# Refining an antibody Fv against Legionella acyl carrier protein

One asparagine, set in a helix of the acyl carrier protein from Legionella, meets loops from both chains of the antibody Fv examined here. Around it lie nonpolar side chains and a run of acidic ones. Every structure and outcome that follows is computed, and none comes from a binding measurement.

Target sequence: MKREQVTERIQELFRDVFDDQSLVIHESMSSSNLATWDSLHHISLLVAIQNEFQIKFSLIEIQDLQNIGSIIDLILQHVNAE

Starting design: VH: EVQLVESGGGLVQPGGSLRLSCAASGFTISNKVIHWVRQAPGKGLEWVAYIRVRFGTTYYADSVKGRFTISADTSKNTAYLQMNSLRAEDTAVYYCARLPSRPHRGSESYWGQGTLVTVSS VL: DIQMTQSPSSLSASVGDRVTITCRASQSIISFLAWYQQKPGKAPKLLIYSASSLQSGVPSRFSGSRSGTDFTLTISSLQPEDFATYYCQQVINLPFTFGQGTKVEIK

The predicted pose of the binder on its target:
Amino acid sequence: MKREQVTERIQELFRDVFDDQSLVIHESMSSSNLATWDSLHHISLLVAIQNEFQIKFSLIEIQDLQNIGSIIDLILQHVNAE
Amino acid sequence: EVQLVESGGGLVQPGGSLRLSCAASGFTISNKVIHWVRQAPGKGLEWVAYIRVRFGTTYYADSVKGRFTISADTSKNTAYLQMNSLRAEDTAVYYCARLPSRPHRGSESYWGQGTLVTVSS
Amino acid sequence: DIQMTQSPSSLSASVGDRVTITCRASQSIISFLAWYQQKPGKAPKLLIYSASSLQSGVPSRFSGSRSGTDFTLTISSLQPEDFATYYCQQVINLPFTFGQGTKVEIK
């Protein structure tokens, strides 16, 4: 998959999880600079991503996530593996 | 005000086909996930299929893979379950539903009243 | 697939009794668990979401709890209208499997 395809899909997941159809994601966004992105939304988002892409993240991979850009990088790493 | 209404159930012979409809009102399905859940007479609930309507992403229970196809028509605000190669074991009430897959959004749990499919010789 | 093992299969209790129903997940589902009530001839009704959050309009005598992969639905004082079958469902990983159900009968 290409970065643009992943971004489009996770944009929908963000809108769904945060219940905000006006939300537009940027790669620099994170739980530290989006006030509605608390720990419950974070876990819910990761669950939605893993189901949408049929992938599983390790605890270390989850701990290393910094922002939406790093989430996209991790998704691409999993879906394009081998 | 949110409603889901199933239709298309009935009596069919083994090996036959039926198409179930799930008409939605009070919300637009285009950005939603629609599920099908079934219940054989006197038995428990069994999850059947899932569609994320915007992307057409689908998932099926192993018991129905290759025989059932879930789809949606956003212009009619309706989801469908195409059931082929029906077996006696597929006899059930079929529900379409929105399920509380987001842990903070329990209010998004809606079920239709169900439609009975009977597969019998 | 995540298996949800529900117990007991059925129980009988008197009005006013405290009733507990358990559901065990075959692996961690965090708190991604729902409890439903189903009366004969009706669609399931959501009681509890996120393991312990009470759905709007559900009586406060219903509660849910989690200990690891063990989940409990409690009815603190059983009422005649609580005669029903109860199901748990995990909503973390596809396929979103249900427990086999618990039928509660009022003596």

Numbering is sequential along each chain. Binder residues are labelled VH or VL, and unlabelled residues belong to the target. Each variant is built on, and compared with, the best design so far, called the incumbent.

## 1. VH R102K and VL Q27E

VH R102, in CDR-H3, forms a salt bridge with D16 and rests against V17. VL Q27, in CDR-L1, only grazes K56. With these changes, the binder likely ranks above the starting design, and it becomes the incumbent.

VH K102 keeps the bridge to D16 but leaves V17, while VL E27 pairs with K56. VH Y59 loses its hydrogen bonds to the backbone of N51 and E52. The added charge pair may help, but the two changes cannot be judged separately.

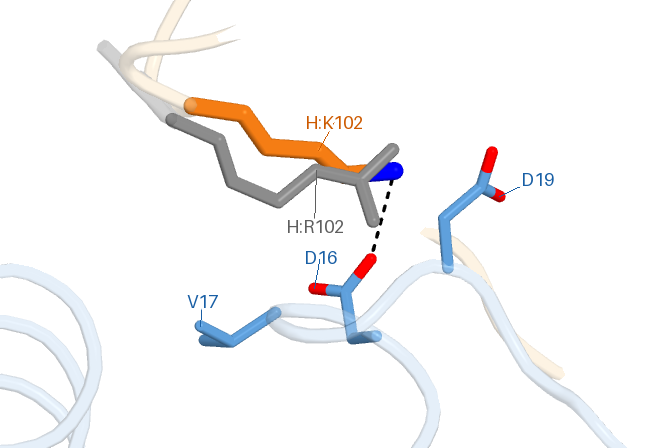
VH R102K beside D16, V17 and D19, with the old side chain gray, the new one orange and target residues blue. The close-ups each come from a single predicted structure, whose polar contacts are dashed; the text goes by what most predictions agree on, which may be fewer bonds.

## 2. VH K102Q and VL N93W

VH K102 bridges to D16, and VL N93, in CDR-L3, brushes N51 and K56. Applied to the incumbent, these changes are predicted to favor binding strongly, and both are carried forward.

VL W93 spreads across V47, Q50, N51 and K56. VH Q102 lies against V17, and VH R105 takes over the salt bridge to D16. A broad indole ring can bury surface that asparagine cannot reach, a plausible source of the gain, though either change could contribute.

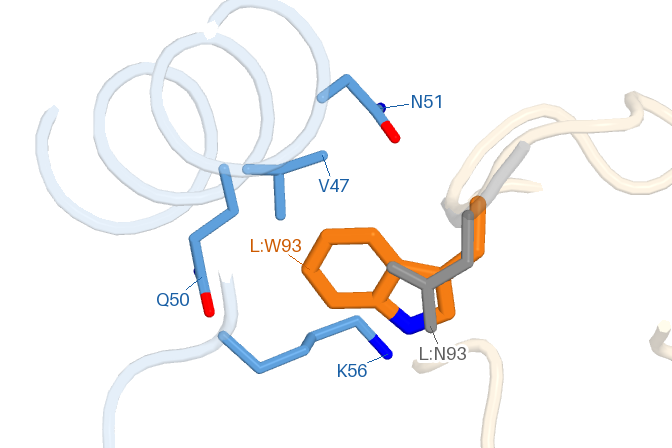
VL N93W with V47, Q50, N51 and K56.

## 3. VL F96L

VL F96, in CDR-L3, makes only glancing contact with N51. Following the change to leucine, the modelled complex is less stable, so phenylalanine stays.

VL L96 has no lasting target contact. Nearby, VL F32 parts from V47 and VL W93 from K56. The lost ring may therefore help to position the residues that do touch the target.

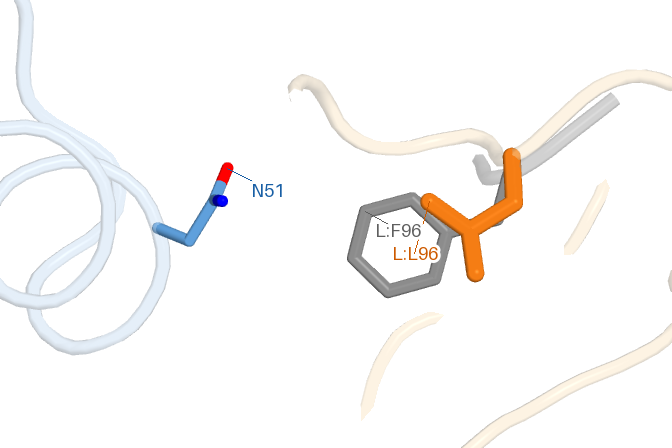
VL F96L near N51.

## 4. VH N31A and VH R105H

VH N31, in CDR-H1, hydrogen-bonds to Q21. VH R105, in CDR-H3, bridges to D16 and D19 and bonds to the D16 backbone. The variant brings no predicted gain or loss, and the incumbent stands.

VH A31 merely skims E12. VH H105 gives up the salt bridges but keeps the backbone bond and still lies against D19. Exposed polar interactions compete with water and may be worth little here, unless the two changes offset each other.

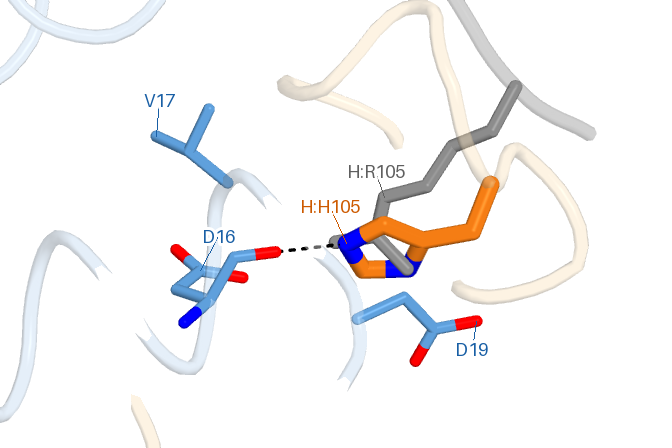
VH R105H with D16, V17 and D19.

## 5. VL E27Q and VL W93N

These changes restore two starting residues. VL E27 no longer holds any steady target contact, whereas VL W93 covers V47, Q50, N51 and K56. With both reversions, the binder likely ranks below the incumbent, and neither is kept.

VL Q27 also stays clear of the target, and VL N93 just reaches N51. The contacts point to the missing indole as the likelier cause.

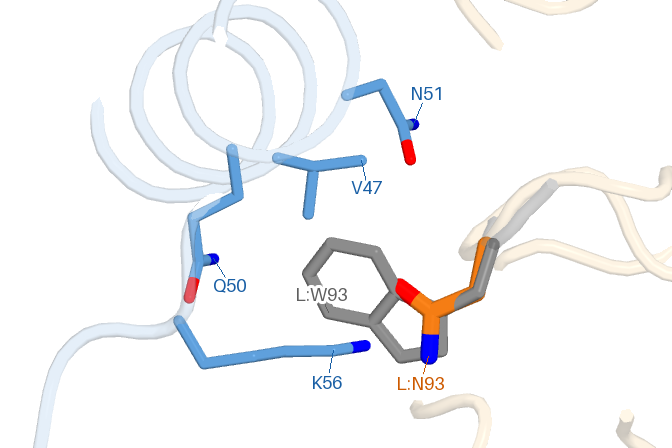
VL W93N with V47, Q50, N51 and K56.

## 6. VH F55D

VH F55, in CDR-H2, lies along E8, R9 and E12. Applied to the incumbent, aspartate strongly disfavors binding in the prediction and is rejected.

VH D55 touches only E12. VH R52 loses its bridge to D16, and VH T57 its hydrogen bond to E52. Aspartate probably fails to cover the hydrocarbon stems of these long target side chains, while also placing a negative charge beside glutamates.

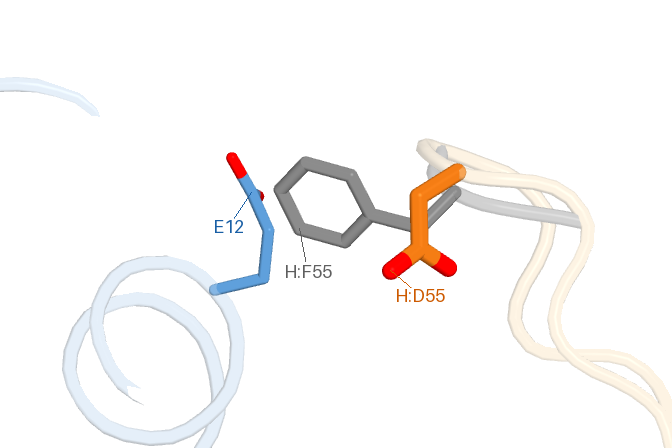
VH F55D beside E12, with the old binder laid onto the new pose.

## 7. VL F96I

The ring of VL F96 sits at the fringe of N51. Following its replacement by isoleucine, the complex is predicted to be much less stable, and the incumbent remains.

VL I96 makes no steady target contact. VL F32 slides from I43 and V47 to S44, and VH H104 no longer rests against V17. Both aliphatic replacements thus disturb other loops, suggesting that the ring supports the binding surface from within.

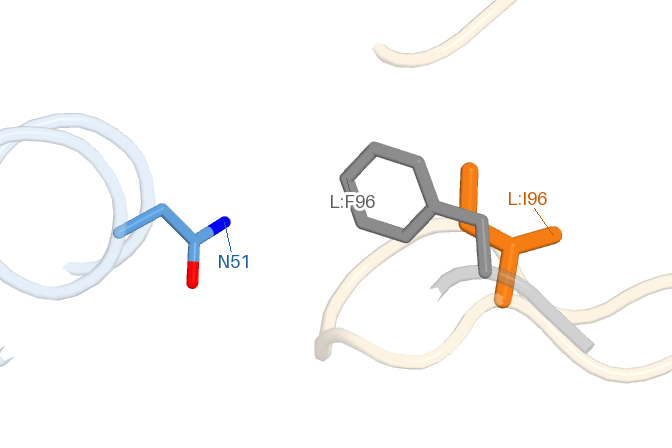
VL F96I near N51.

## 8. VL I92L

VL I92, in CDR-L3, presses against V47, and its backbone hydrogen-bonds to N51. The leucine variant is predicted to bind worse and is dropped.

VL L92 preserves those contacts, but VL F32 comes away from V47 and VL W93 from N51. Since the two residues are isomers, shape is the probable explanation: moving the branch point may unsettle the neighboring aromatic rings.

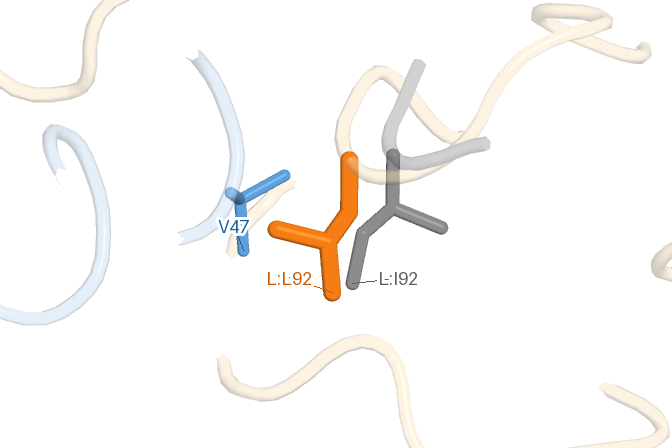
VL I92L against V47.

## 9. VH Y50F and VH T57I

In CDR-H2, VH Y50 lightly touches E52, while VH T57 sits against it and donates a hydrogen bond. With both changes, the binder likely ranks far below the incumbent, which is retained.

VH F50 has no stable contact, and VH I57 leans on R9 instead of E52. Each change removes a hydroxyl near the E52 carboxylate, which may leave that charge poorly satisfied. Their separate costs are unknown.

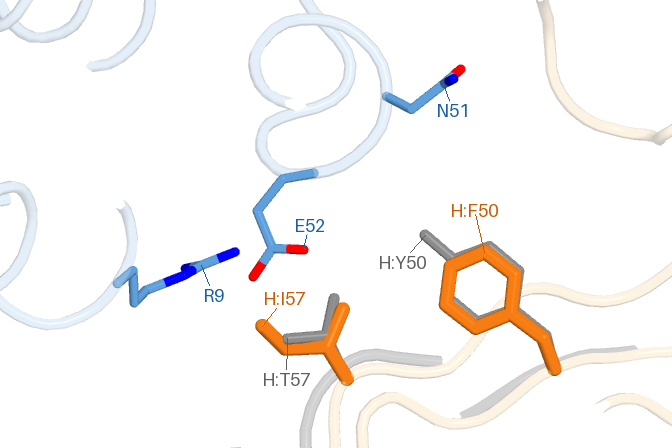
VH T57I and VH Y50F with R9, N51 and E52.

## 10. VL W93H

VL W93 spans V47, Q50, N51 and K56. Applied to the incumbent, histidine is computed to disfavor binding, so tryptophan stays.

VL H93 only brushes N51. This single change isolates the value of tryptophan. Aromatic character alone seems insufficient, and the reach of the larger ring system probably matters.

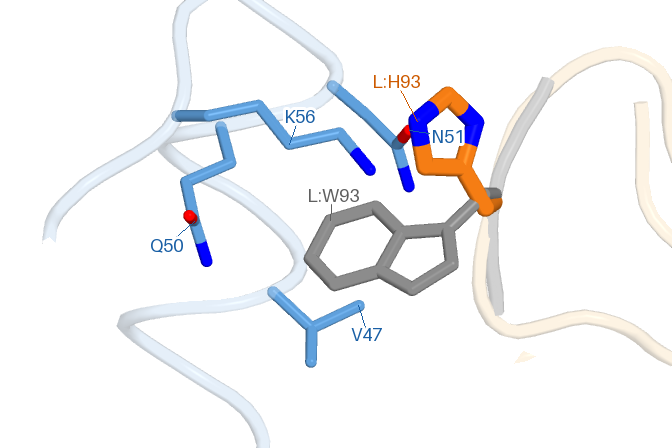
VL W93H with V47, Q50, N51 and K56.

## 11. VH F55D and VH R105N

VH F55 covers E8, R9 and E12, and VH R105 engages D16 and D19. Following these changes, the modelled complex is far less stable, and both are discarded.

VH D55 again contacts only E12, with the same losses at VH R52 and VH T57. VH N105 falls out of steady contact. Because VH F55D alone carries a large predicted penalty, this variant says little about VH R105N.

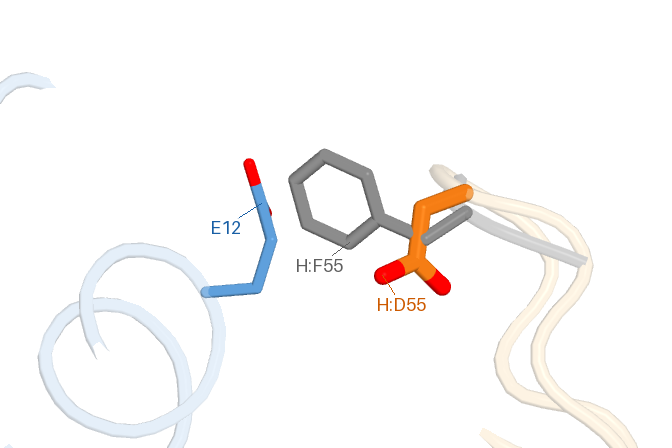
VH F55D next to E12, with the old binder superposed on the new pose.

## 12. VL F32D and VL L94I

VL F32, in CDR-L1, covers I43 and V47. VL L94, in CDR-L3, lies against N51 and bonds to it through the backbone. This variant is dropped, with far worse predicted binding.

The binder cannot be placed on the target with confidence, so no new contacts can be described. A carboxylate facing nonpolar side chains would be costly, but the isoleucine could also be at fault.

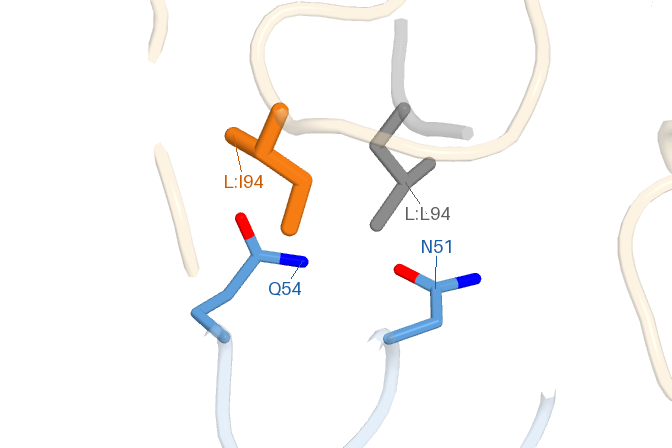
VL L94I with N51 and Q54.

## 13. VH F55R and VL F32D

VH F55 meets E8, R9 and E12, while VL F32 meets I43 and V47. With both rings replaced by charged groups, the binder likely ranks far below the incumbent, and neither change survives.

The pose shifts. VH R55 bridges to E8 but brings its positive charge close to R9. VL D32 has no persistent target contact, and VH Q102 moves from V17 to S44 and V47. The new salt bridge apparently cannot offset the disruption, although the blame cannot be divided.

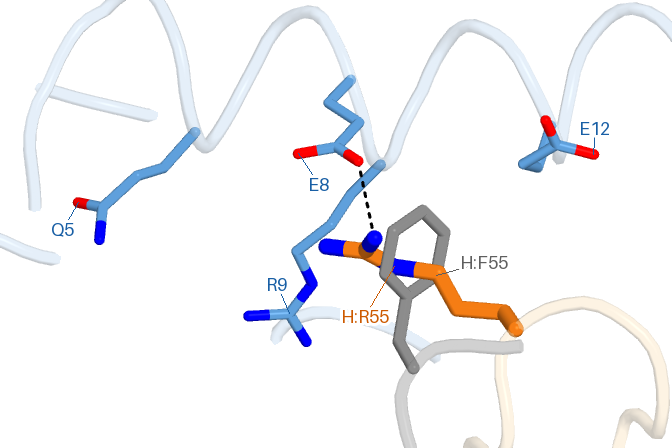
VH F55R among Q5, E8, R9 and E12.

## 14. VH T57H and VH Q102I

VH T57 hydrogen-bonds to E52, and VH Q102 rests on V17. Applied to the incumbent, these changes are predicted to be about neutral for binding and are not adopted.

VH H57 keeps a hydrogen bond to E52 and also bonds to R9. VH I102 lies against D16 and V17. Unlike isoleucine at VH 57, histidine can still satisfy the carboxylate, which may explain the tolerance. The extra contacts bring no evident benefit.

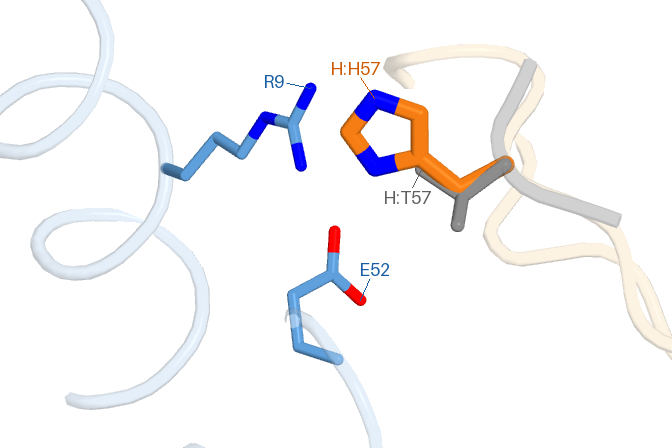
VH T57H with R9 and E52.

## 15. VH R52S

VH R52, in CDR-H2, forms salt bridges with D16 and E52. Following the change to serine, the computed complex is less stable, so arginine stays.

VH S52 scarcely reaches E52. VH F55 shifts from E8 toward L13 and E52, and VH Y59 leaves Q54. Serine probably lacks both the length and the charge to link the acidic residues.

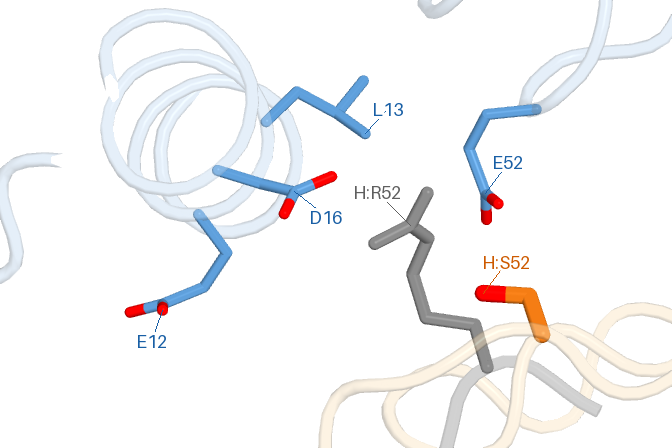
VH R52S with E12, L13, D16 and E52.

## 16. VH Y50F and VL F32T

VH Y50 grazes E52, and VL F32 shields I43 and V47. The variant is predicted to bind far worse and is set aside.

VH F50 now lies against N51, VL T32 only skims I43, and VH R52 loses its bridge to D16. Threonine is probably too small to cover the nonpolar patch. However, VH Y50F also appears in variant 9, so the missing hydroxyl may contribute.

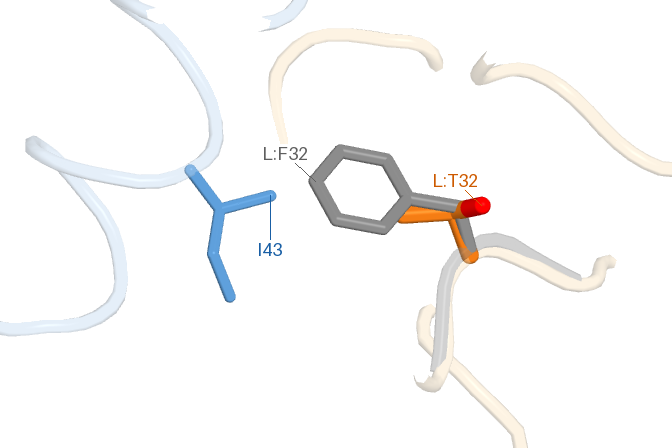
VL F32T near I43, with the old binder laid onto the new pose.

## 17. VH F55L

VH F55 lies across E8, R9 and E12. With leucine in its place, the binder likely ranks far above the incumbent, and the change is kept.

VH L55 stays against R9 and E12 but lets go of E8. VH R54 gains a hydrogen bond to Q21 as VH N31 loses its own. Unlike aspartate or arginine, leucine remains nonpolar, and it may fit the side-chain stems better than a rigid ring. The contacts alone do not explain so large a gain.

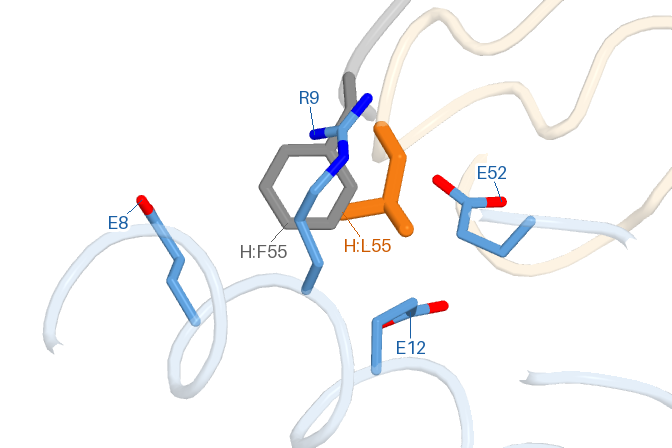
VH F55L with E8, R9, E12 and E52.

## What this target wants from a binder

Variant 17 is the best design overall, with a confidently modelled interface and far better predicted binding than the start. It carries VH F55L, VH R102Q, VL Q27E and VL N93W.

Final design: VH: EVQLVESGGGLVQPGGSLRLSCAASGFTISNKVIHWVRQAPGKGLEWVAYIRVRLGTTYYADSVKGRFTISADTSKNTAYLQMNSLRAEDTAVYYCARLPSQPHRGSESYWGQGTLVTVSS VL: DIQMTQSPSSLSASVGDRVTITCRASESIISFLAWYQQKPGKAPKLLIYSASSLQSGVPSRFSGSRSGTDFTLTISSLQPEDFATYYCQQVIWLPFTFGQGTKVEIK

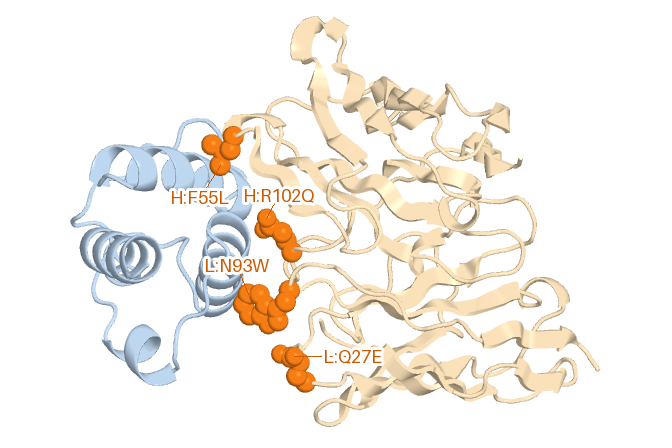
The whole final complex, with the target pale blue, the binder pale orange and side chains that differ from the start as orange spheres.

On the light chain, the predictions favor broad, well-shaped nonpolar cover of the surface around I43, V47 and N51. Tryptophan at VL 93 supplies reach, and isoleucine at VL 92 is preferred to leucine. Phenylalanine at VL 96 seems to support both from behind. VL F32 also appears important, though it is never changed alone, and the backbones of VL I92 and VL L94 hold N51 by hydrogen bonds.

On the heavy chain, the predictions favor leucine at VH 55 against R9 and E12, arginine at VH 52 between D16 and E52, and probably a hydrogen-bond donor at VH 57 facing E52. VH 31, 102 and 105 appear more tolerant, on the evidence of paired changes.

The predictions argue against charge at VH 55, small or charged residues at VL 32, smaller side chains at VL 93 and aliphatic ones at VL 96. Removing the hydroxyl of VH Y50 also warrants caution. Although the site is acidic, added or retained salt bridges do not by themselves ensure better predicted binding; the best-supported preferences mostly concern side-chain size and shape.